A binder for this site on a DUF3077 domain-containing protein from Pseudomonas faced a mixed chemical problem: a largely helical surface on which exposed aromatic rings, which favor burial, lay among charged and polar side chains, which need water or a suitable partner. The binder was an antibody Fv, with its heavy chain (HC) and light chain (LC) each numbered sequentially. All structures and binding effects described here were computed, not measured.

Target sequence: MTKFSSPAKRVEESLELLAILSEVLEHNGGFKGSEPGEHPAMIGDQGEDGIIRSMRVIAWAAHREFCQMATDLEIPQ

Starting Fv: VH: EVKLEESGGGLVQPGGSMKLSCAASGFIMSKSFIDWVRQSPEKGLEWVAEILNKEFYYAIHYAESVKGRFTVSRDDSKSSVYLQMNSLRAEDTGIYYCSGNPGAYWGQGTLVTVSA VL: QVVLTQSPGIMSASPGEKVTITCSASSSVLFFYWFQQKPGTSPKLWIYSVNNLRSGVPARFRGSGSGTSYSLTISRMEAEDAATYYCQQMNYSSQTFGGGTKLEIK

Predicted complex (target, then binder):
């Protein structure tokens, strides 16, 4: 088990997590317009807000990690 | 060559106001998060504020010690970031740095002295 | 807010000695950096994301740690390593620095 992921690995994992969270929100949104007798949305407004805030933190973290990596690798930004 | 240059420091009385500028060249400031960090002998390095880029809606975060008194702004067309400091206190005295690609690039600093 | 406690505050080392500087956090952090600062100059990013040496930093430097306990190690002290070292943590919307460790050459 690796104690530390590389900066590139952490950025990749952040992007994968963002994709997963986006899919959860999209799926939950599909239930909000449901007809009577269909499945209700499983995540309420507070839960969705928490997911969106988490996505913002993940994106912020990935951006910082990428900027450090790009600087060290001399990748033009 | 990446260059950050702070300006606008000087002597000011308690309760006064001052505006600092940070001008950048050699990197695309508009994509960078920018921090203001200050340094004093008593407290060492102290983070003051962070302003995010356009993609993060220019969100701004402040240290609790300056919240409500300091305002950060940026003008990407001039590759510049500003720190408006109001209601200054003696404990705000220090050298103020701007930092781009936070931590990766630092300016030379500008001295702010708050003294009666 | 997360408090960073550096230890020791001041230390001396002879050339060739192993040096370890520690930084303890009051709670978990997302990012952890080390800075080197020499008198009359701005801080320089030295180690980012716990254990990644900034380009140009000598290989004798090493960063380590997790959770709330972090260290900067110099395997063999050299005169040019005399400086003040600061740790920094960053969580979303909040950043703090340690109080610094002044490293002197004997």
């Amino acid at each position: 088990m690796t104690k530390f992921s590389s900066p590139a690995k952490r950025v990749e994992e952040s992007l994968e997590l963002l994709a997963i969270l986006s899919e959860v929100l999209e799926h939950n949104g599909g239930f909000k317009g449901s007809e009577p007798g269909e499945h209700p949305a499983m995540i309420g407004d507070q839960g969705e807000d928490g997911i969106i805030r988490s996505m913002r933190v993940i994106a912020w973290a990935a951006h910082r990690e990428f900027c450090q990596m790009a600087t060290d690798l001399e990748i033009p930004q | 060559e990446v260059k950050l240059e702070e300006s606008g420091g000087g002597l000011v009385q308690p309760g006064g106001s001052m505006k600092l500028s940070c001008a950048a060249s050699g990197f695309i400031m508009s994509k960078s998060f920018i921090d203001w960090v200050r340094q004093s002998p008593e407290k060492g390095l102290e983070w003051v504020a962070e302003i995010l880029n356009k993609e993060f809606y220019y969100a701004i975060h402040y240290a609790e010690s300056v919240k409500g008194r300091f305002t950060v702004s940026r003008d990407d067309s001039k590759s510049s970031v500003y720190l408006q400091m109001n209601s200054l206190r003696a404990e705000d005295t220090g050298i103020y740095y701007c930092s781009g690609n936070p931590g990766a690039y630092w300016g030379q600093g500008t001295l702010v002295t708050v003294s009666a | 807010q997360v408090v960073l406690t550096q230890s020791p505050g001041i230390m001396s080392a002879s050339p060739g000695e192993k040096v370890t500087i520690t930084c303890s956090a009051s709670s978990s952090v997302l990012f952890f950096y080390w800075f080197q600062q020499k008198p009359g100059t701005s801080p320089k990013l030295w180690i980012y994301s716990v254990n990644n040496l900034r380009s140009g930093v000598p290989a004798r430097f090493r960063g380590s740690g997790s959770g709330t306990s972090y260290s900067l190690t110099i395997s063999r002290m050299e005169a040019e390593d005399a400086a003040t070292y600061y740790c920094q943590q960053m969580n979303y919307s909040s950043q703090t620095f340690g109080g610094g460790t002044k490293l002197e050459i004997k």

In the starting model, HC F33, L52 and F56 and LC F31 and Y92 surrounded target W60. HC E50 formed a salt bridge with target R64, while LC Y48, R54 and S55 engaged target D72.

The first round introduced LC M90→A, which was predicted to boost binding. This CDR-L3 methionine had rested against target R64, whereas alanine only grazed R64 and W60. LC Y48 lost contact with target Q68, but LC Y33 gained hydrogen bonds to R64 and Q68, suggesting that the smaller side chain made room for better polar pairing. The variant became the parent, the design on which further mutations were made.

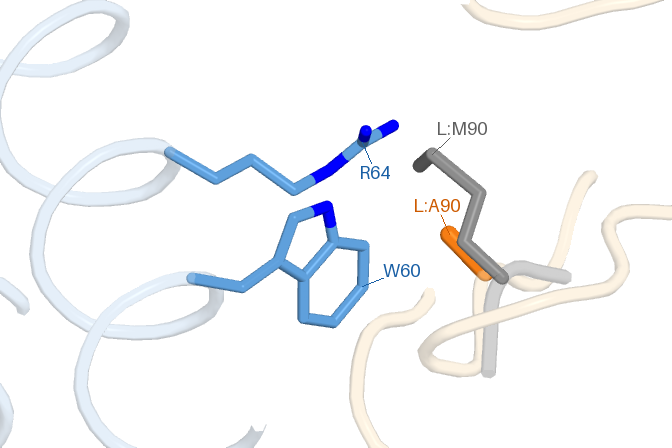
LC M90→A near target W60 and R64, with the old side chain in gray, the new one in orange and target residues in blue. The close-ups each come from a single predicted structure, whose polar contacts are dashed; only those that persist from model to model count as bonds in the text.

HC I28→V/Y57→I was predicted to be neutral. Valine in CDR-H1 kept little of isoleucine's contact with target Q77, and position 57 in CDR-H2 made no lasting contact before or after. Neither appeared to contribute much, and the parent was kept.

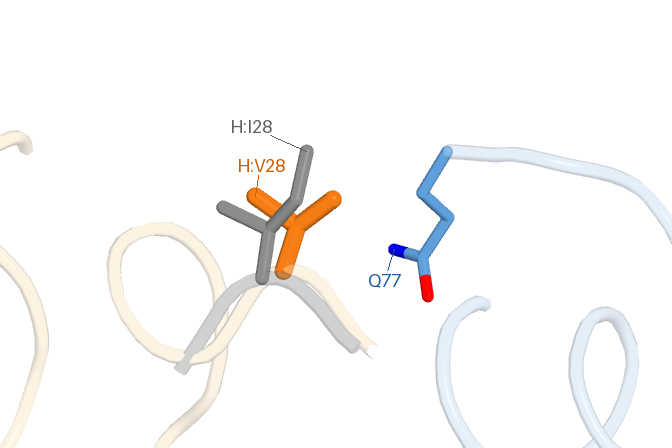
HC I28→V beside target Q77.

With LC Y33→I/N91→Q, predicted affinity fell sharply. The CDR-L1 tyrosine had offered target R64 and Q68 both a ring and a hydroxyl; isoleucine, whose side chain cannot hydrogen-bond, merely brushed Q68. Position 91 in CDR-L3 was marginal with either residue, so losing the tyrosine was the likelier cause. The pair was discarded.

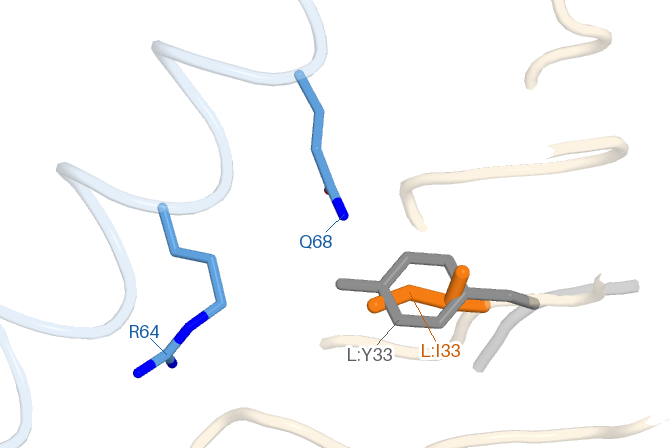
LC Y33→I with target R64 and Q68.

HC N53→F/LC N91→S was predicted to diminish binding. In CDR-H2, a hydrogen bond to target H63 gave way to a nonpolar contact, and HC F56 lost its own contact with H63, perhaps through competition between the rings. LC S91, like the asparagine, only skimmed target W60. Although LC S49 gained a hydrogen bond to target R10, the parent stayed.

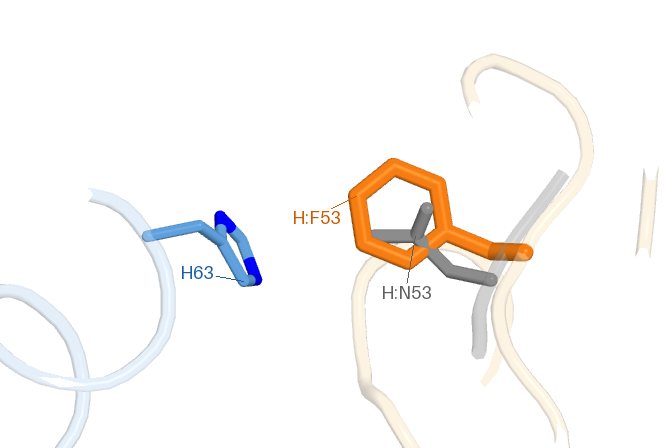
HC N53→F beside target H63.

The framework mutation LC Y48→R was predicted to be severely damaging and was dropped. Tyrosine had lain against target P7 and D72 and hydrogen-bonded to the latter. Arginine might seem a natural partner for aspartate, but the variant could not be placed reliably on the target, so its contacts were unknown. The ring's shape may have mattered more than an opposite charge.

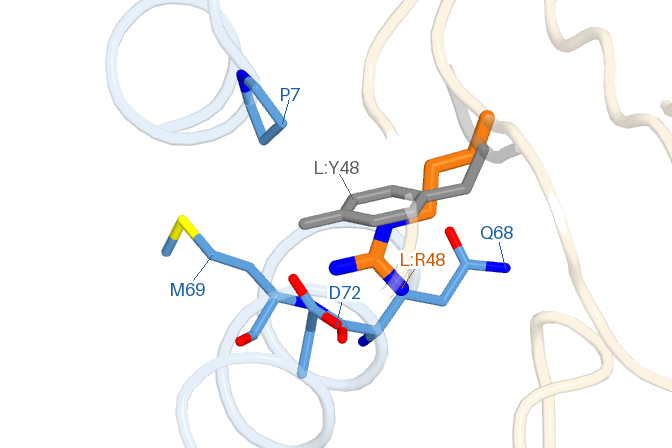
LC Y48→R, laid onto the parent's pose, with target P7, Q68, M69 and D72.

HC I28→T/LC N52→W was predicted to bind more tightly. In CDR-L2, asparagine had contacted target P7, while tryptophan covered both S6 and P7; a broad aromatic face is well suited to a proline ring. LC Y48 added contacts with target Q68 and M69, and LC S55 bonded to the backbone of target D72, although LC R54 lost its salt bridge there. HC T28 scarcely reached target Q77, making tryptophan the more plausible contributor, though neither was tested alone. Both passed into the new parent.

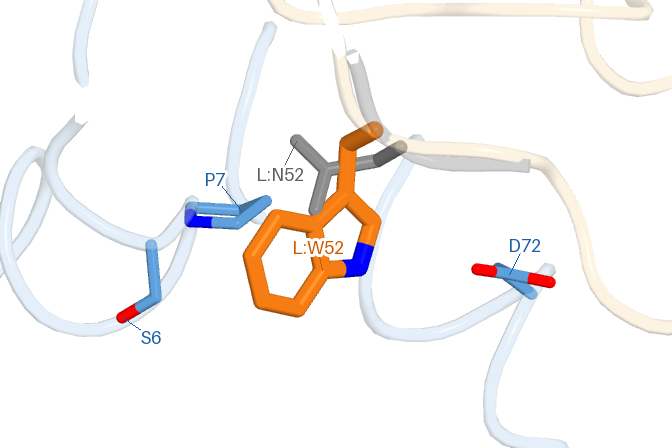
LC N52→W with target S6, P7 and D72.

HC F56→N/LC R54→K was predicted to bind much more weakly. The CDR-H2 phenylalanine had spanned target A59, W60 and H63, but asparagine offered only a hydrogen bond to H63. HC E50 also lost its bonds to target W60 and R64, and HC K31 its backbone bond to H63. Since LC position 54 made only glancing contact with either residue, removing the ring probably unsettled this whole patch. Neither mutation was retained.

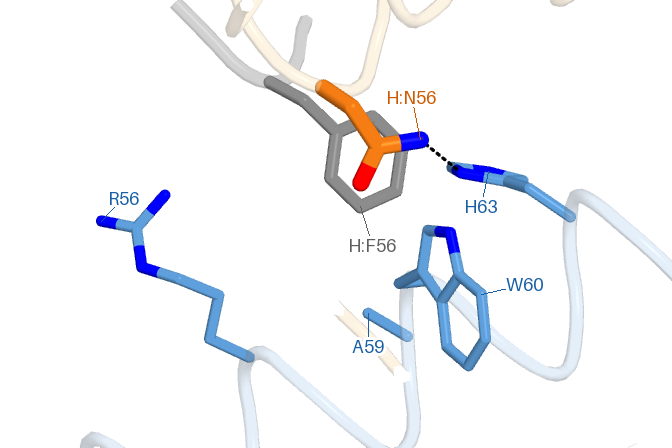
HC F56→N with target R56, A59, W60 and H63.

HC P102→A, in CDR-H3, was predicted to be deleterious. Alanine preserved the contact with target R64 and the backbone hydrogen bond to Q68, so local contacts did not explain the result. Elsewhere, HC N53 lost its bond to target H63, and LC Y33 loosened its hold on R64 and Q68. Proline's rigidity may have organized the loop, and it remained in the parent.

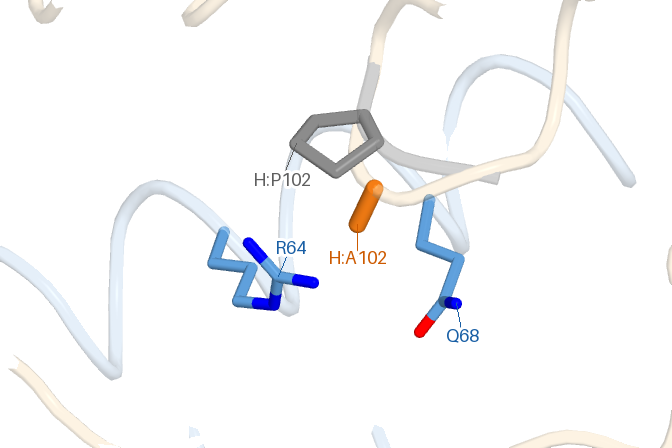
HC P102→A with target R64 and Q68.

Predicted affinity rose with HC A104→S/LC F31→D. Serine in CDR-H3 touched target T71 much as alanine had. In CDR-L1, phenylalanine's contacts with target W60, A61, R64 and E65 were exchanged for a salt bridge from aspartate to R10, while LC L30 took up contact with W60. The new ion pair may have outweighed both the nearby like charge of target E65 and the loss of LC Y33's hydrogen bond to Q68, but the two mutations were not separated. This variant became the parent.

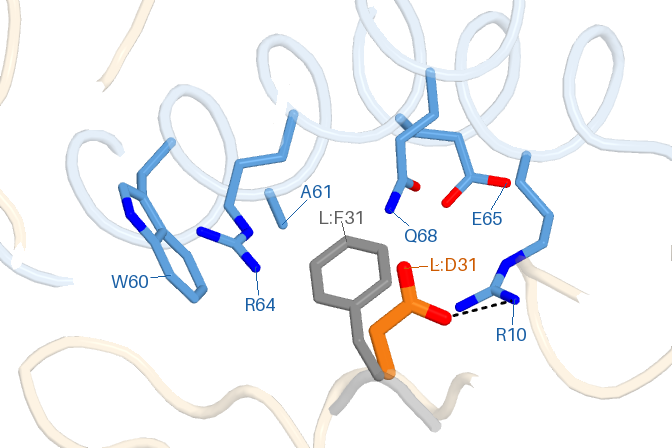
LC F31→D with target R10, W60, A61, R64, E65 and Q68.

HC G103→D was predicted to be strongly deleterious and was rejected. This CDR-H3 glycine had made no stable target contact, and the variant yielded no trustworthy binding geometry. Glycine permits backbone angles and close approaches that other residues resist, so aspartate may have distorted the loop or forced a charge into a tight space.

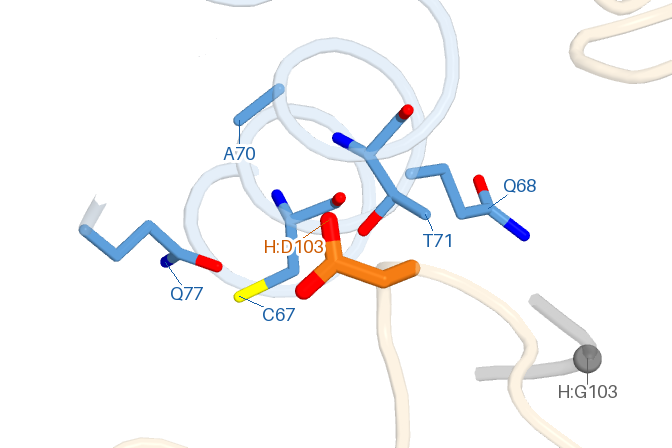
HC G103→D, laid onto the parent's pose, with target C67, Q68, A70, T71 and Q77.

LC S55→K was predicted to be tolerated, with no clear gain. Lysine in CDR-L2 kept its backbone hydrogen bond to target D72 and formed a salt bridge with E74, but gave up serine's other bonds to D72; LC R54 also lost contact there. The exchange apparently balanced out, and the parent was unchanged.

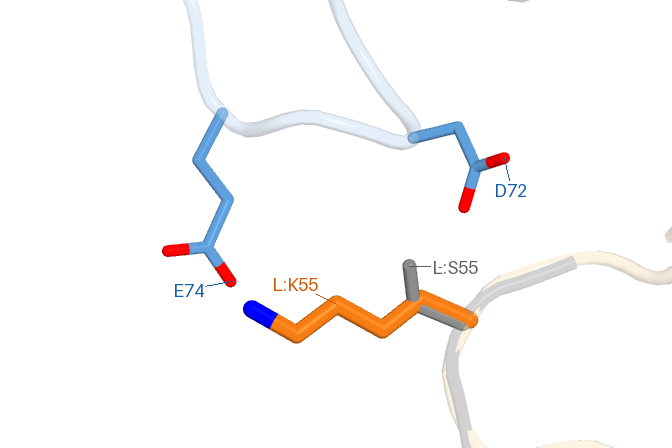
LC S55→K with target D72 and E74.

The combination LC S55→K/S93→D left predicted affinity about the same and was not adopted. Lysine again kept only the backbone bond to target D72, this time without the E74 salt bridge, suggesting that this ion pair counted for little. Position 93 in CDR-L3 stayed clear of the target with either residue.

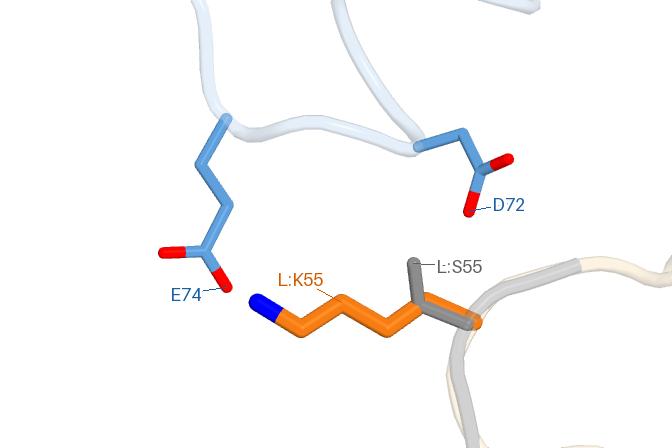
LC S55→K, from the double mutant, with target D72 and E74.

LC N51→E was predicted to be neutral. Glutamate reached target F4 from a CDR-L2 position that had lacked steady contact, but a charged side chain probably gained little against a nonpolar ring. The parent kept its asparagine.

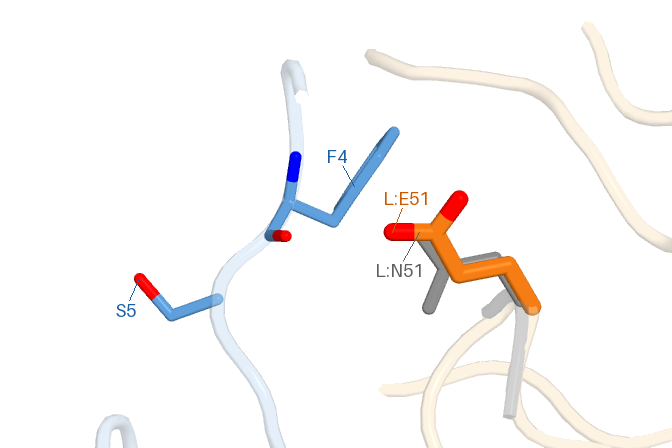
LC N51→E near target F4 and S5.

HC N53→Q/Y57→S made no appreciable difference to predicted binding, and the parent stood. Asparagine by then only grazed target H63, as did the longer glutamine. Position 57 again made no lasting contact, consistent with its earlier tolerance of isoleucine.

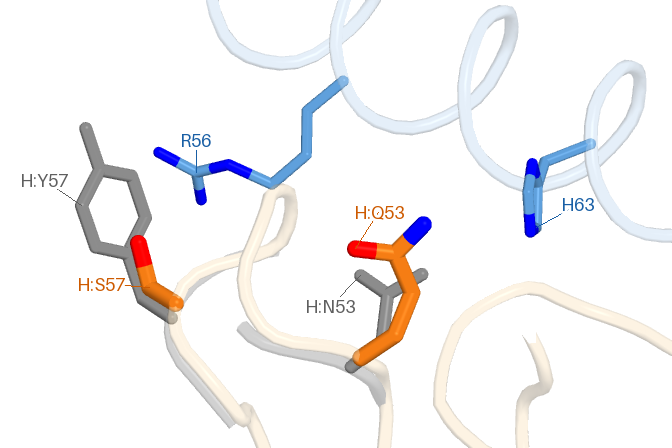
HC N53→Q/Y57→S with target R56 and H63.

HC F33→Y/N101→F was predicted to bind more weakly. Tyrosine in CDR-H1 preserved the contacts with target W60, H63 and R64. Phenylalanine in CDR-H3 touched target C67 and Q77 but could not replace asparagine's hydrogen bonds to T71 and Q77. Bonds from LC L30 to target R10 and from LC Q95 to R64 also disappeared. Lost polar pairing was a plausible cause, though the added hydroxyl could have contributed, and the pair was set aside.

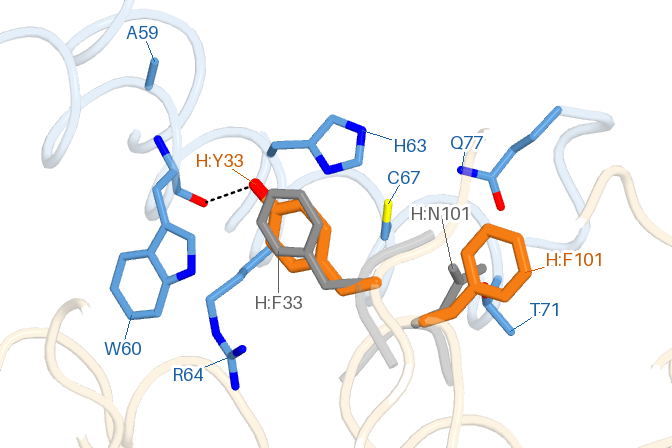
HC F33→Y/N101→F with target A59, W60, H63, R64, C67, T71 and Q77.

The best design overall therefore carried HC I28→T/A104→S and LC F31→D/N52→W/M90→A. It was predicted to bind far more tightly than the starting Fv, with moderate confidence in the modelled interface.

Final Fv: VH: EVKLEESGGGLVQPGGSMKLSCAASGFTMSKSFIDWVRQSPEKGLEWVAEILNKEFYYAIHYAESVKGRFTVSRDDSKSSVYLQMNSLRAEDTGIYYCSGNPGSYWGQGTLVTVSA VL: QVVLTQSPGIMSASPGEKVTITCSASSSVLDFYWFQQKPGTSPKLWIYSVNWLRSGVPARFRGSGSGTSYSLTISRMEAEDAATYYCQQANYSSQTFGGGTKLEIK

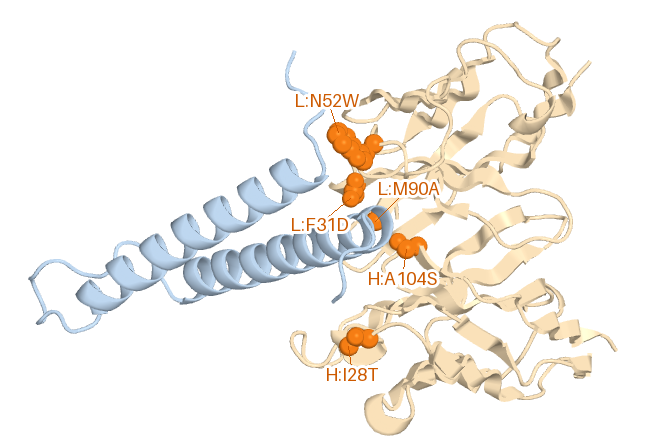
The final complex, with the target in pale blue, the binder in pale orange and the side chains that differ from the start as orange spheres.

Taken together, the predictions favored aromatic cover around target W60 and H63 from HC F33 and F56 and LC Y92, and tyrosines at LC 33 and 48 against target R64, Q68 and D72. They favored polar partners at HC E50 for target R64 and HC N101 for T71 and Q77, with a small residue at LC 90. On evidence from paired mutations, they also favored tryptophan at LC 52 over target P7 and aspartate at LC 31 facing R10. Changes to avoid were replacing HC P102 or G103, removing the rings at HC 56, LC 33 or LC 48, and probably substituting phenylalanine for the asparagines at HC 53 and 101. New charges at LC 51, 55 and 93 brought no predicted benefit.